# Fitting a nanobody to a bacterial PIN toxin

How can a binder cover hydrophobic side chains while satisfying the charges and backbone groups beside them? That is the problem posed by a largely helical site on our target, a putative bacterial PIN-family toxin from a toxin-antitoxin system.

Target sequence: MIKIILDSNVIISGIVFGGKPRELLSHIVEGRLTLYLSKFIVDEILEILKRKFKYTQPMLFAVETELLSISVIIEPDNEINYIADDEDDNKILECAVSGGCDYIISGDHHLLSIAKYESIEIKSVSDFLDTI

Starting nanobody: QVQLVESGGGLVQPGGSLRLSCAASGFTVRDYDMAWFRQAPGKEREGVSWLEWFPSAKTYVDSVKDRFTISRHNANNTVYLQMNMLKPEDTAIYYCAASDEYSFDFDESFVEYWGQGTQVTVSS

Predicted starting complex, target first:
């Protein structure tokens, strides 16, 4: 089973707008891919849905509940400071390393420019969907 | 080639029950927000019930709450509306609708696909 991390914006795009990010999220919901998340990533998703998309507290609770049900939640022990001046992207790397993930899926050019961190490949949504 | 085909409408006495079906082709109902709308004679079309794709949440307008149940059956790519304790004011054409965009309260402006509708008549 392929183990992946999605950055917060990929998940939000799949939830709110559809398209390729929704196709990817659908694979996870169907159990074809294993999604790893941390509390940090979940909290970031909920914060953005609240502030930018005006999700109510009942809806935020429902999103949180479903995210927890479809993913493996991990709390990394080790800090990673690989990306200068982008603590949030380093949190994605920390989660992926701690979970032993195969891929990070992101639209963020900071992460994408790394291409590979240790054994972890970093791909756009489109590029990842083409490989599976 | 997206298609939504409603069925299950008809004439029923007050207090009766009907189950509407919306068979989808050209997309997977699991990945879409799915909804039922209705339009009574001389009135504007209104939302009745909707099922969000993620989180999987069901919403009903107050007038049908506790009487109507929306559900999704992924194996046959179909959405249902179970209508119990039907009243004359439930008489309308019922439309199945689908959207791949989030909207508050499933606003009609976000509907991507509409079915043709099925008539429900509640009369003695």
């Amino acid at each position: 089973m392929i183990k992946i991390i999605l950055d917060s914006n990929v998940i939000i795009s799949g939830i709110v707008f559809g398209g390729k990010p929704r196709e990817l999220l659908s694979h996870i919901v169907e159990g074809r891919l294993t999604l790893y998340l941390s509390k940090f990533i979940v909290d970031e998703i909920l914060e953005i849905l609240k502030r930018k998309f005006k999700y109510t507290q009942p809806m935020l609770f429902a999103v949180e509940t479903e995210l927890l049900s479809i993913s493996v939640i991990i709390e990394p022990d080790n800090e990673i400071n690989y990306i200068a001046d982008d603590e949030d992207d380093n949190k994605i790397l920390e989660c992926a390393v701690s979970g032993g993930c195969d891929y990070i899926i992101s639209g963020d050019h900071h992460l994408l420019s790394i291409a590979k961190y240790e054994s972890i490949e970093i791909k756009s949504v489109s590029d990842f969907l083409d490989t599976i | 080639q997206v298609q939504l085909v409603e069925s299950g409408g008809g004439l029923v006495q007050p207090g009766g029950s009907l189950r509407l079906s919306c068979a989808a082709s050209g997309f997977t109902v699991r990945d879409y927000d799915m909804a039922w709308f209705r339009q009574a004679p001389g009135k504007e079309r209104e939302g009745v019930s909707w099922l969000e794709w993620f989180p999987s949440a069901k919403t009903y307008v107050d007038s049908v709450k506790d009487r109507f149940t929306i559900s999704r059956h992924n194996a046959n790519n179909t959405v249902y509306l179970q209508m119990n304790m039907l009243k004359p004011e439930d008489t309308a054409i019922y439309y199945c609708a689908a959207s791949d965009e989030y909207s508050f309260d499933f606003d009609e402006s976000f509907v991507e696909y509409w079915g043709q509708g099925t008539q429900v008549t509640v009369s003695s």

All structures and outcomes here are computed rather than measured, so they may be mistaken. Numbering runs sequentially along each chain, and CDR1 to CDR3 are the nanobody's binding loops.

## Trial 1

Problem: What do W53Y and S56Y, both in CDR2, do to the starting design?

Solution: The variant ranks far worse. Originally, binder Trp53 lies against target Gly14, Ile15, Arg22 and Leu25 and hydrogen-bonds to the Ile15 backbone, while the backbone of binder Ser56 bonds to target Glu66. The variant cannot be placed reliably, so its contacts are unknown.

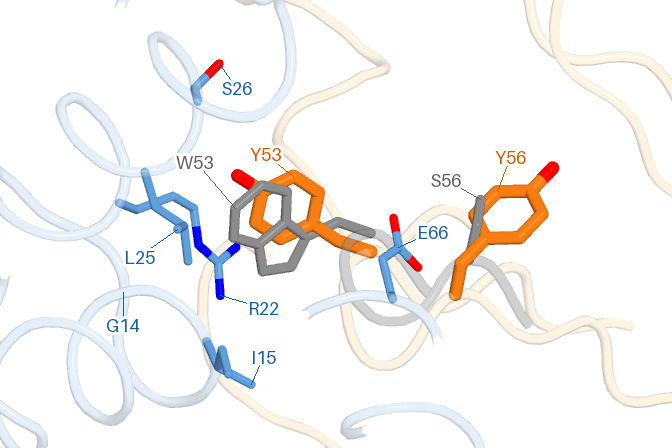
W53Y and S56Y overlaid on the earlier pose near target Ile15, Arg22 and Glu66, with old side chains gray, new ones orange and target residues blue. In every panel, a dashed line is a polar contact in that particular model; some don't hold up in repeat predictions, and the text doesn't count them.

## Trial 2

Problem: What if D31G in CDR1 and D100S in CDR3 remove two negative charges?

Solution: The ranking is about the same, and we keep the start. Gly31 gives up the aspartate's hydrogen bonds to target Arg22 and Ser26, which suggests they are dispensable. Binder Ser100 retains a bond to Arg22 through its backbone.

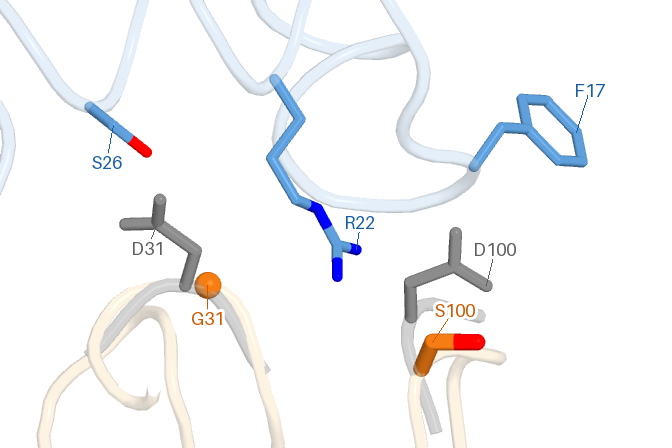
D31G and D100S beside target Phe17, Arg22 and Ser26.

## Trial 3

Problem: How does W53F fare together with S56Y?

Solution: It is far inferior to the start by the score, with no dependable pose. Phenylalanine lacks tryptophan's broad ring and NH donor, which may matter at target Ile15. Yet both trials at position 53 include S56Y, so that added bulk could equally be responsible.

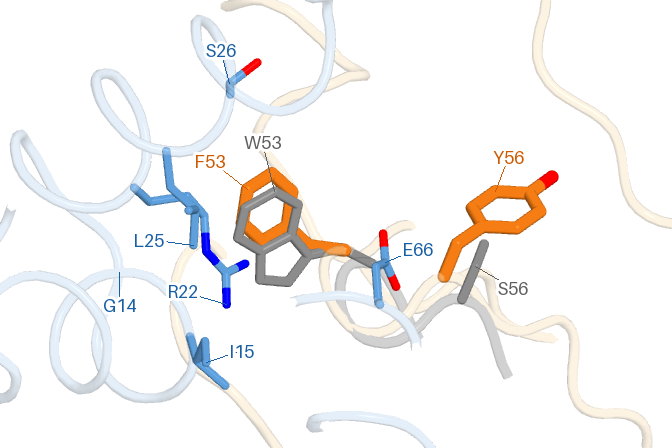
W53F and S56Y with target Ile15, Arg22 and Glu66.

## Trial 4

Problem: What follows from replacing two tyrosines, Y32E in CDR1 and Y102M in CDR3?

Solution: We get a poorer predicted binder than the start. Binder Tyr32 only grazes target Arg22, whereas binder Tyr102 rests on target Tyr55 and pairs backbones with Val16. Losing aromatic packing may hurt, but the new pose is too uncertain to tell.

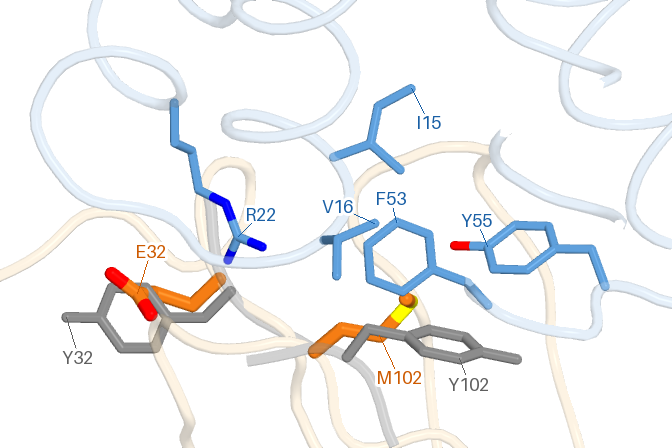
Y32E and Y102M near target Val16, Arg22 and Tyr55.

## Trial 5

Problem: How does CDR2 respond to P55A and A57I?

Solution: This variant ranks far better and becomes the best design so far. Where Pro55 touches target Met59, Ala62, Val63 and Glu66, Ala55 keeps Ala62 and Glu66. Ile57 reaches target Met59 and Ala62, whereas Ala57 has no stable contact.

Binder Ser56 loses its bond to Glu66, but binder Phe54 adds target Leu25 and Val63, and binder Glu52 bonds to target Tyr55. Together, the changes probably seat the loop more snugly on the hydrophobic surface.

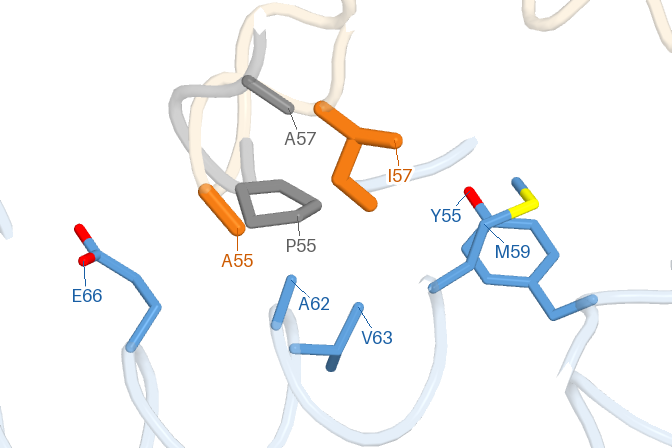
P55A and A57I against target Met59, Ala62, Val63 and Glu66.

## Trial 6

Problem: With Ala55 and Ile57 carried forward, what do F54Y and I57V do in CDR2?

Solution: They give a much poorer predicted binder, with no trustworthy pose. Binder Phe54 sits among target Ile15, Leu25, Val29, Val63, Glu66, Leu67 and Ile70, a mostly nonpolar pocket where burying a hydroxyl could be costly. Valine may also reach less well toward target Met59 and Ala62.

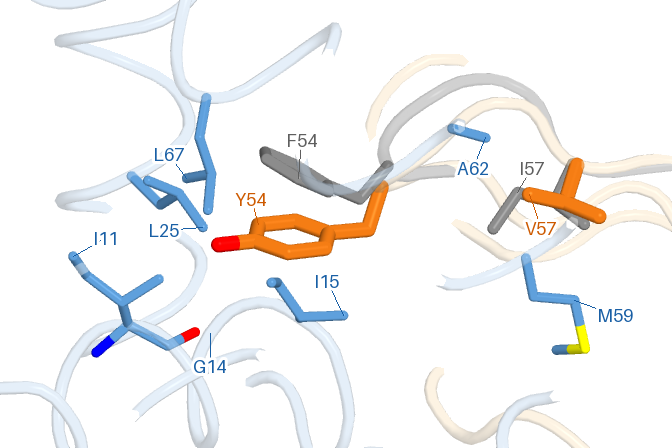
F54Y and I57V overlaid on the earlier pose near target Ile15, Leu25, Met59 and Ala62.

## Trial 7

Problem: And if F54Y is paired with Y102W?

Solution: This is also far inferior by the score, and its placement is unresolved. Tryptophan may fit poorly where binder Tyr102 meets target Val16, Tyr55 and Met59. The recurring F54Y is a natural suspect, although it is never tested alone.

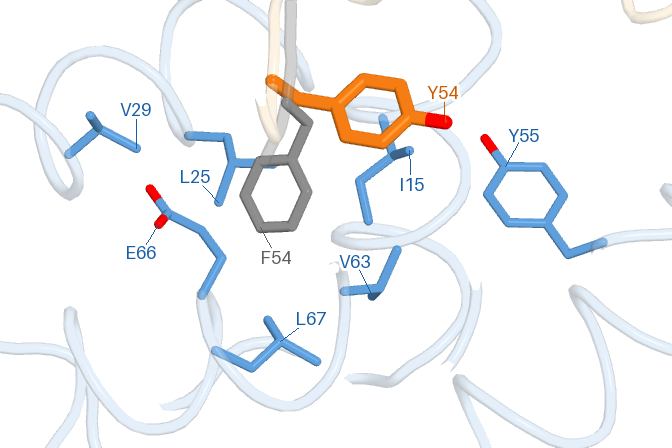
F54Y overlaid on the earlier pose among target Ile15, Leu25, Val29 and Leu67.

## Trial 8

Problem: What comes of Y102F and F104L in CDR3?

Solution: The variant roughly ties the best design so far and is not kept. Phe102 preserves the backbone bond to target Val16 and contact with Tyr55 and Met59, so the hydroxyl seems unnecessary. Leu104 touches target Lys54, as Phe104 does, and adds Met59.

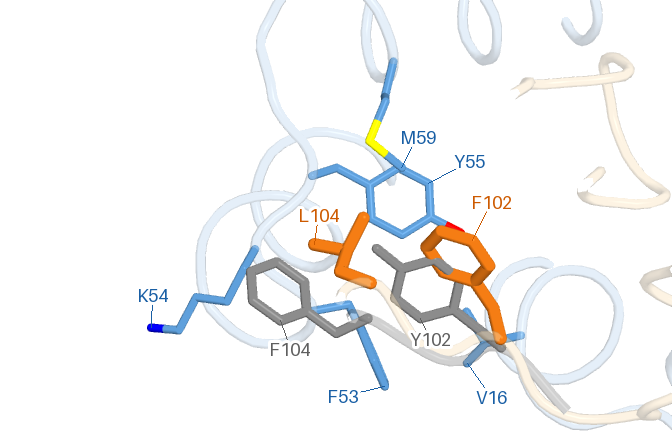
Y102F and F104L beside target Val16, Lys54, Tyr55 and Met59.

## Trial 9

Problem: What happens with R30Y in CDR1 and E52L in CDR2?

Solution: The design ranks far worse. Tyr30 loses the arginine's salt bridge to target Glu30, and Leu52 cannot repeat the glutamate's hydrogen bond to target Tyr55. Binder Asp31 loses its bonds too, as does Trp53 with target Gly14. This wider disturbance apparently outweighs a new salt bridge from binder Asp33 to target Arg22.

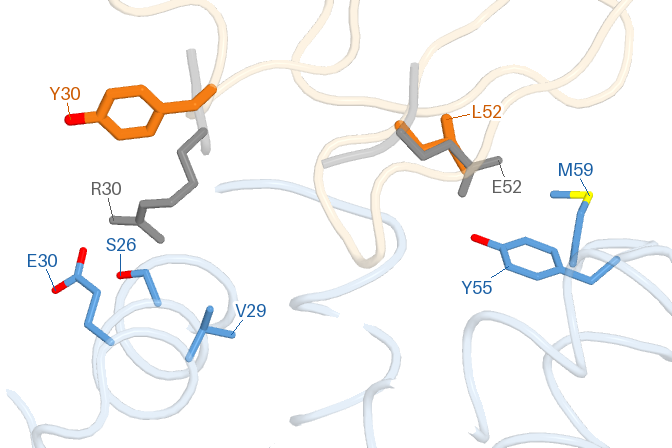
R30Y and E52L near target Glu30 and Tyr55.

## Trial 10

Problem: Where do Y32L in CDR1 and A55R in CDR2 take us?

Solution: The result is a far poorer predicted binder, lacking a reliable pose. Binder Tyr32 makes little contact, but Ala55 lies against target Ala62 and Glu66. Arginine may be too large there, despite the nearby negative charge.

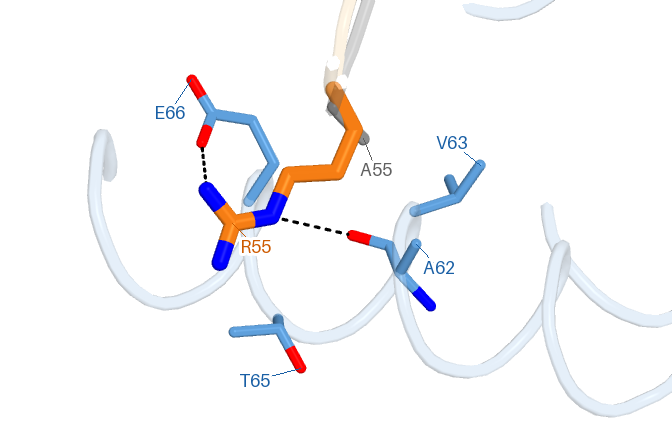
A55R beside target Ala62, Val63, Thr65 and Glu66.

## Trial 11

Problem: How does R30Y fare alongside its CDR1 neighbor D31T?

Solution: It is about level by the score, and neither change is kept. Tyr30 trades the salt bridge for packing against target Val29 and Glu30. Thr31 retains the backbone bond to target Arg22 but loses Ser26. Since R30Y is tolerated here, E52L looks the likelier cause in trial 9.

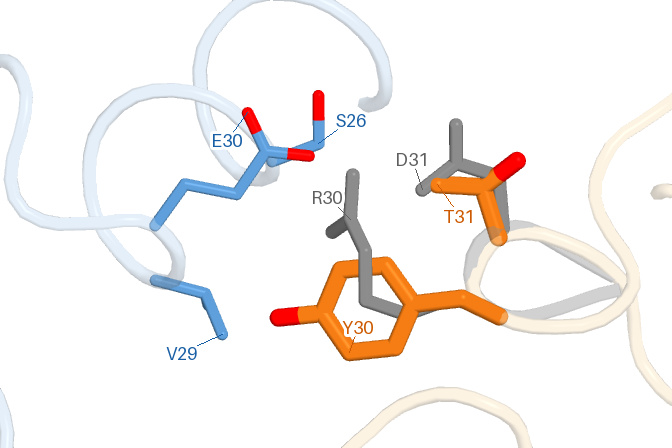
R30Y and D31T with target Ser26, Val29 and Glu30.

## Trial 12

Problem: What about A55L in CDR2 with S99A in CDR3?

Solution: The pair ranks far worse. Binder residue 99 merely brushes target Arg22 either way. Leu55 touches target Ala62 and Val63 instead of Ala62 and Glu66, while binder Trp53 loses target Gly14 and binder Glu52 loses its hydrogen bond. Extra bulk at 55 plausibly displaces the loop.

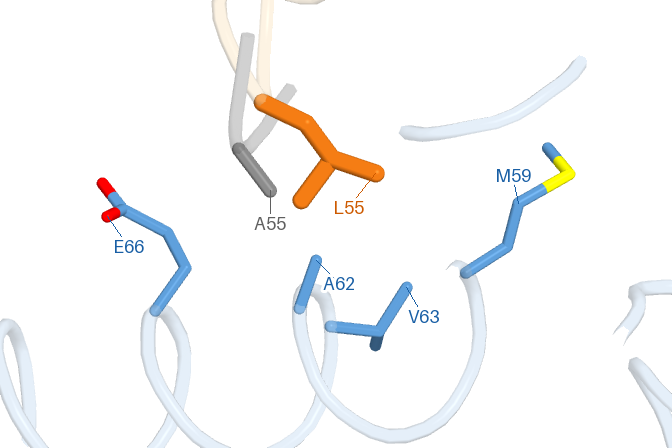
A55L against target Met59, Ala62, Val63 and Glu66.

## Trial 13

Problem: What if two acids become amides, D33N in CDR1 and D100Q in CDR3?

Solution: The variant is superior by the score and becomes the best design so far. Asn33 gives up a marginal contact with target Arg22. Gln100 keeps its backbone bond to Arg22, and now touches target Gly18 and hydrogen-bonds to the Gly19 backbone. Its longer reach and amide donor may suit this glycine loop, though neither change is isolated.

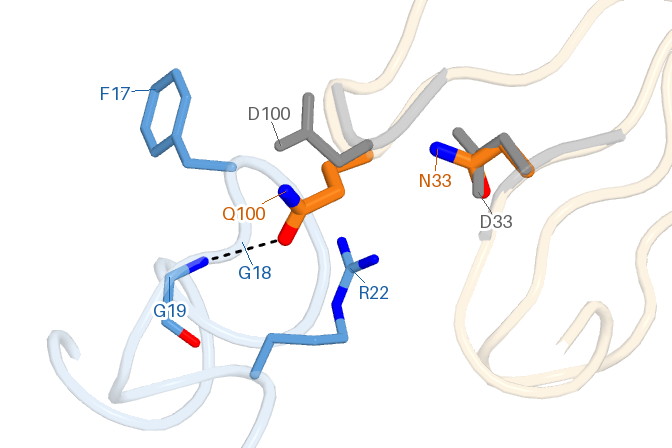
D33N and D100Q near target Phe17, Gly18, Gly19 and Arg22.

## Trial 14

Problem: With both amides retained, what do D31R in CDR1 and F110I in CDR3 do?

Solution: They yield a better predicted binder, and both are kept. Binder Asp31 sits near the like charge of target Glu30. Arg31 forms a salt bridge there and keeps the backbone bond to target Arg22, although it approaches positive target Arg32.

Binder Trp53 and Phe54 gain contact with target Val29, while binder Glu52 and Tyr102 lose their hydrogen bonds. Residue 110 has no lasting target contact either way, so charge reversal is the likelier explanation.

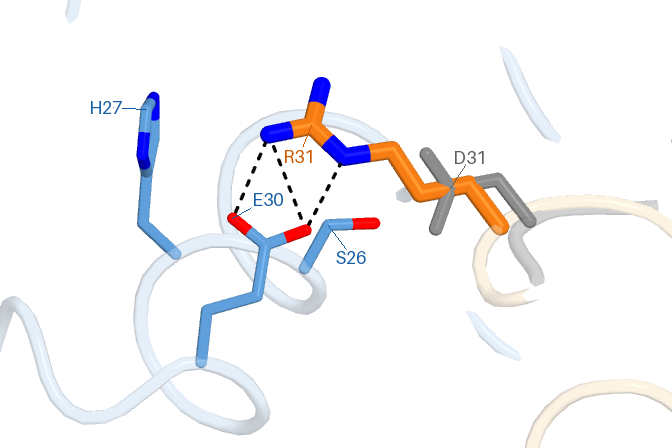
D31R beside target Ser26, His27 and Glu30.

## Trial 15

Problem: What is the effect of F54V in CDR2 with E101F in CDR3?

Solution: The variant ranks far worse than the best design so far and cannot be confidently positioned. Valine probably underfills the pocket that binder Phe54 occupies. Replacing binder Glu101, which lies against target Phe17, may also contribute.

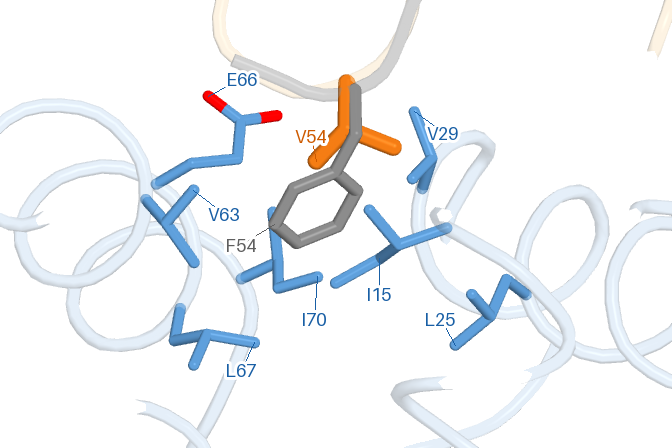
F54V among target Ile15, Leu25, Val29, Val63, Leu67 and Ile70.

## What this target wants

The best design overall comes from trial 14. It carries D31R, D33N, P55A, A57I, D100Q and F110I, ranks far better than the start, and has a confidently predicted interface.

Final sequence: QVQLVESGGGLVQPGGSLRLSCAASGFTVRRYNMAWFRQAPGKEREGVSWLEWFASIKTYVDSVKDRFTISRHNANNTVYLQMNMLKPEDTAIYYCAASQEYSFDFDESIVEYWGQGTQVTVSS

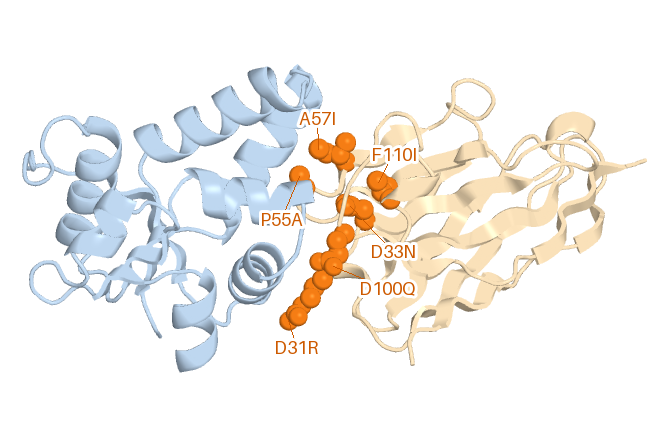
The final complex, with the target pale blue, the binder pale orange and changed side chains as orange spheres.

The predictions favor a hydrophobic core in the binder's CDR2: Trp53 bonding to the backbone of target Gly14 and Ile15, Phe54 filling the nonpolar pocket, a small alanine at 55, and Ile57 covering target Met59 and Ala62. Around it, they favor arginine at 31 facing target Glu30 and glutamine at 100 reaching the target's glycine loop.

They disfavor variants with a smaller or hydroxyl-bearing side chain at binder position 54, bulk at 55, leucine at 52, or a smaller ring at 53 combined with tyrosine at 56. Because the changes come in pairs, each single-position preference remains an inference.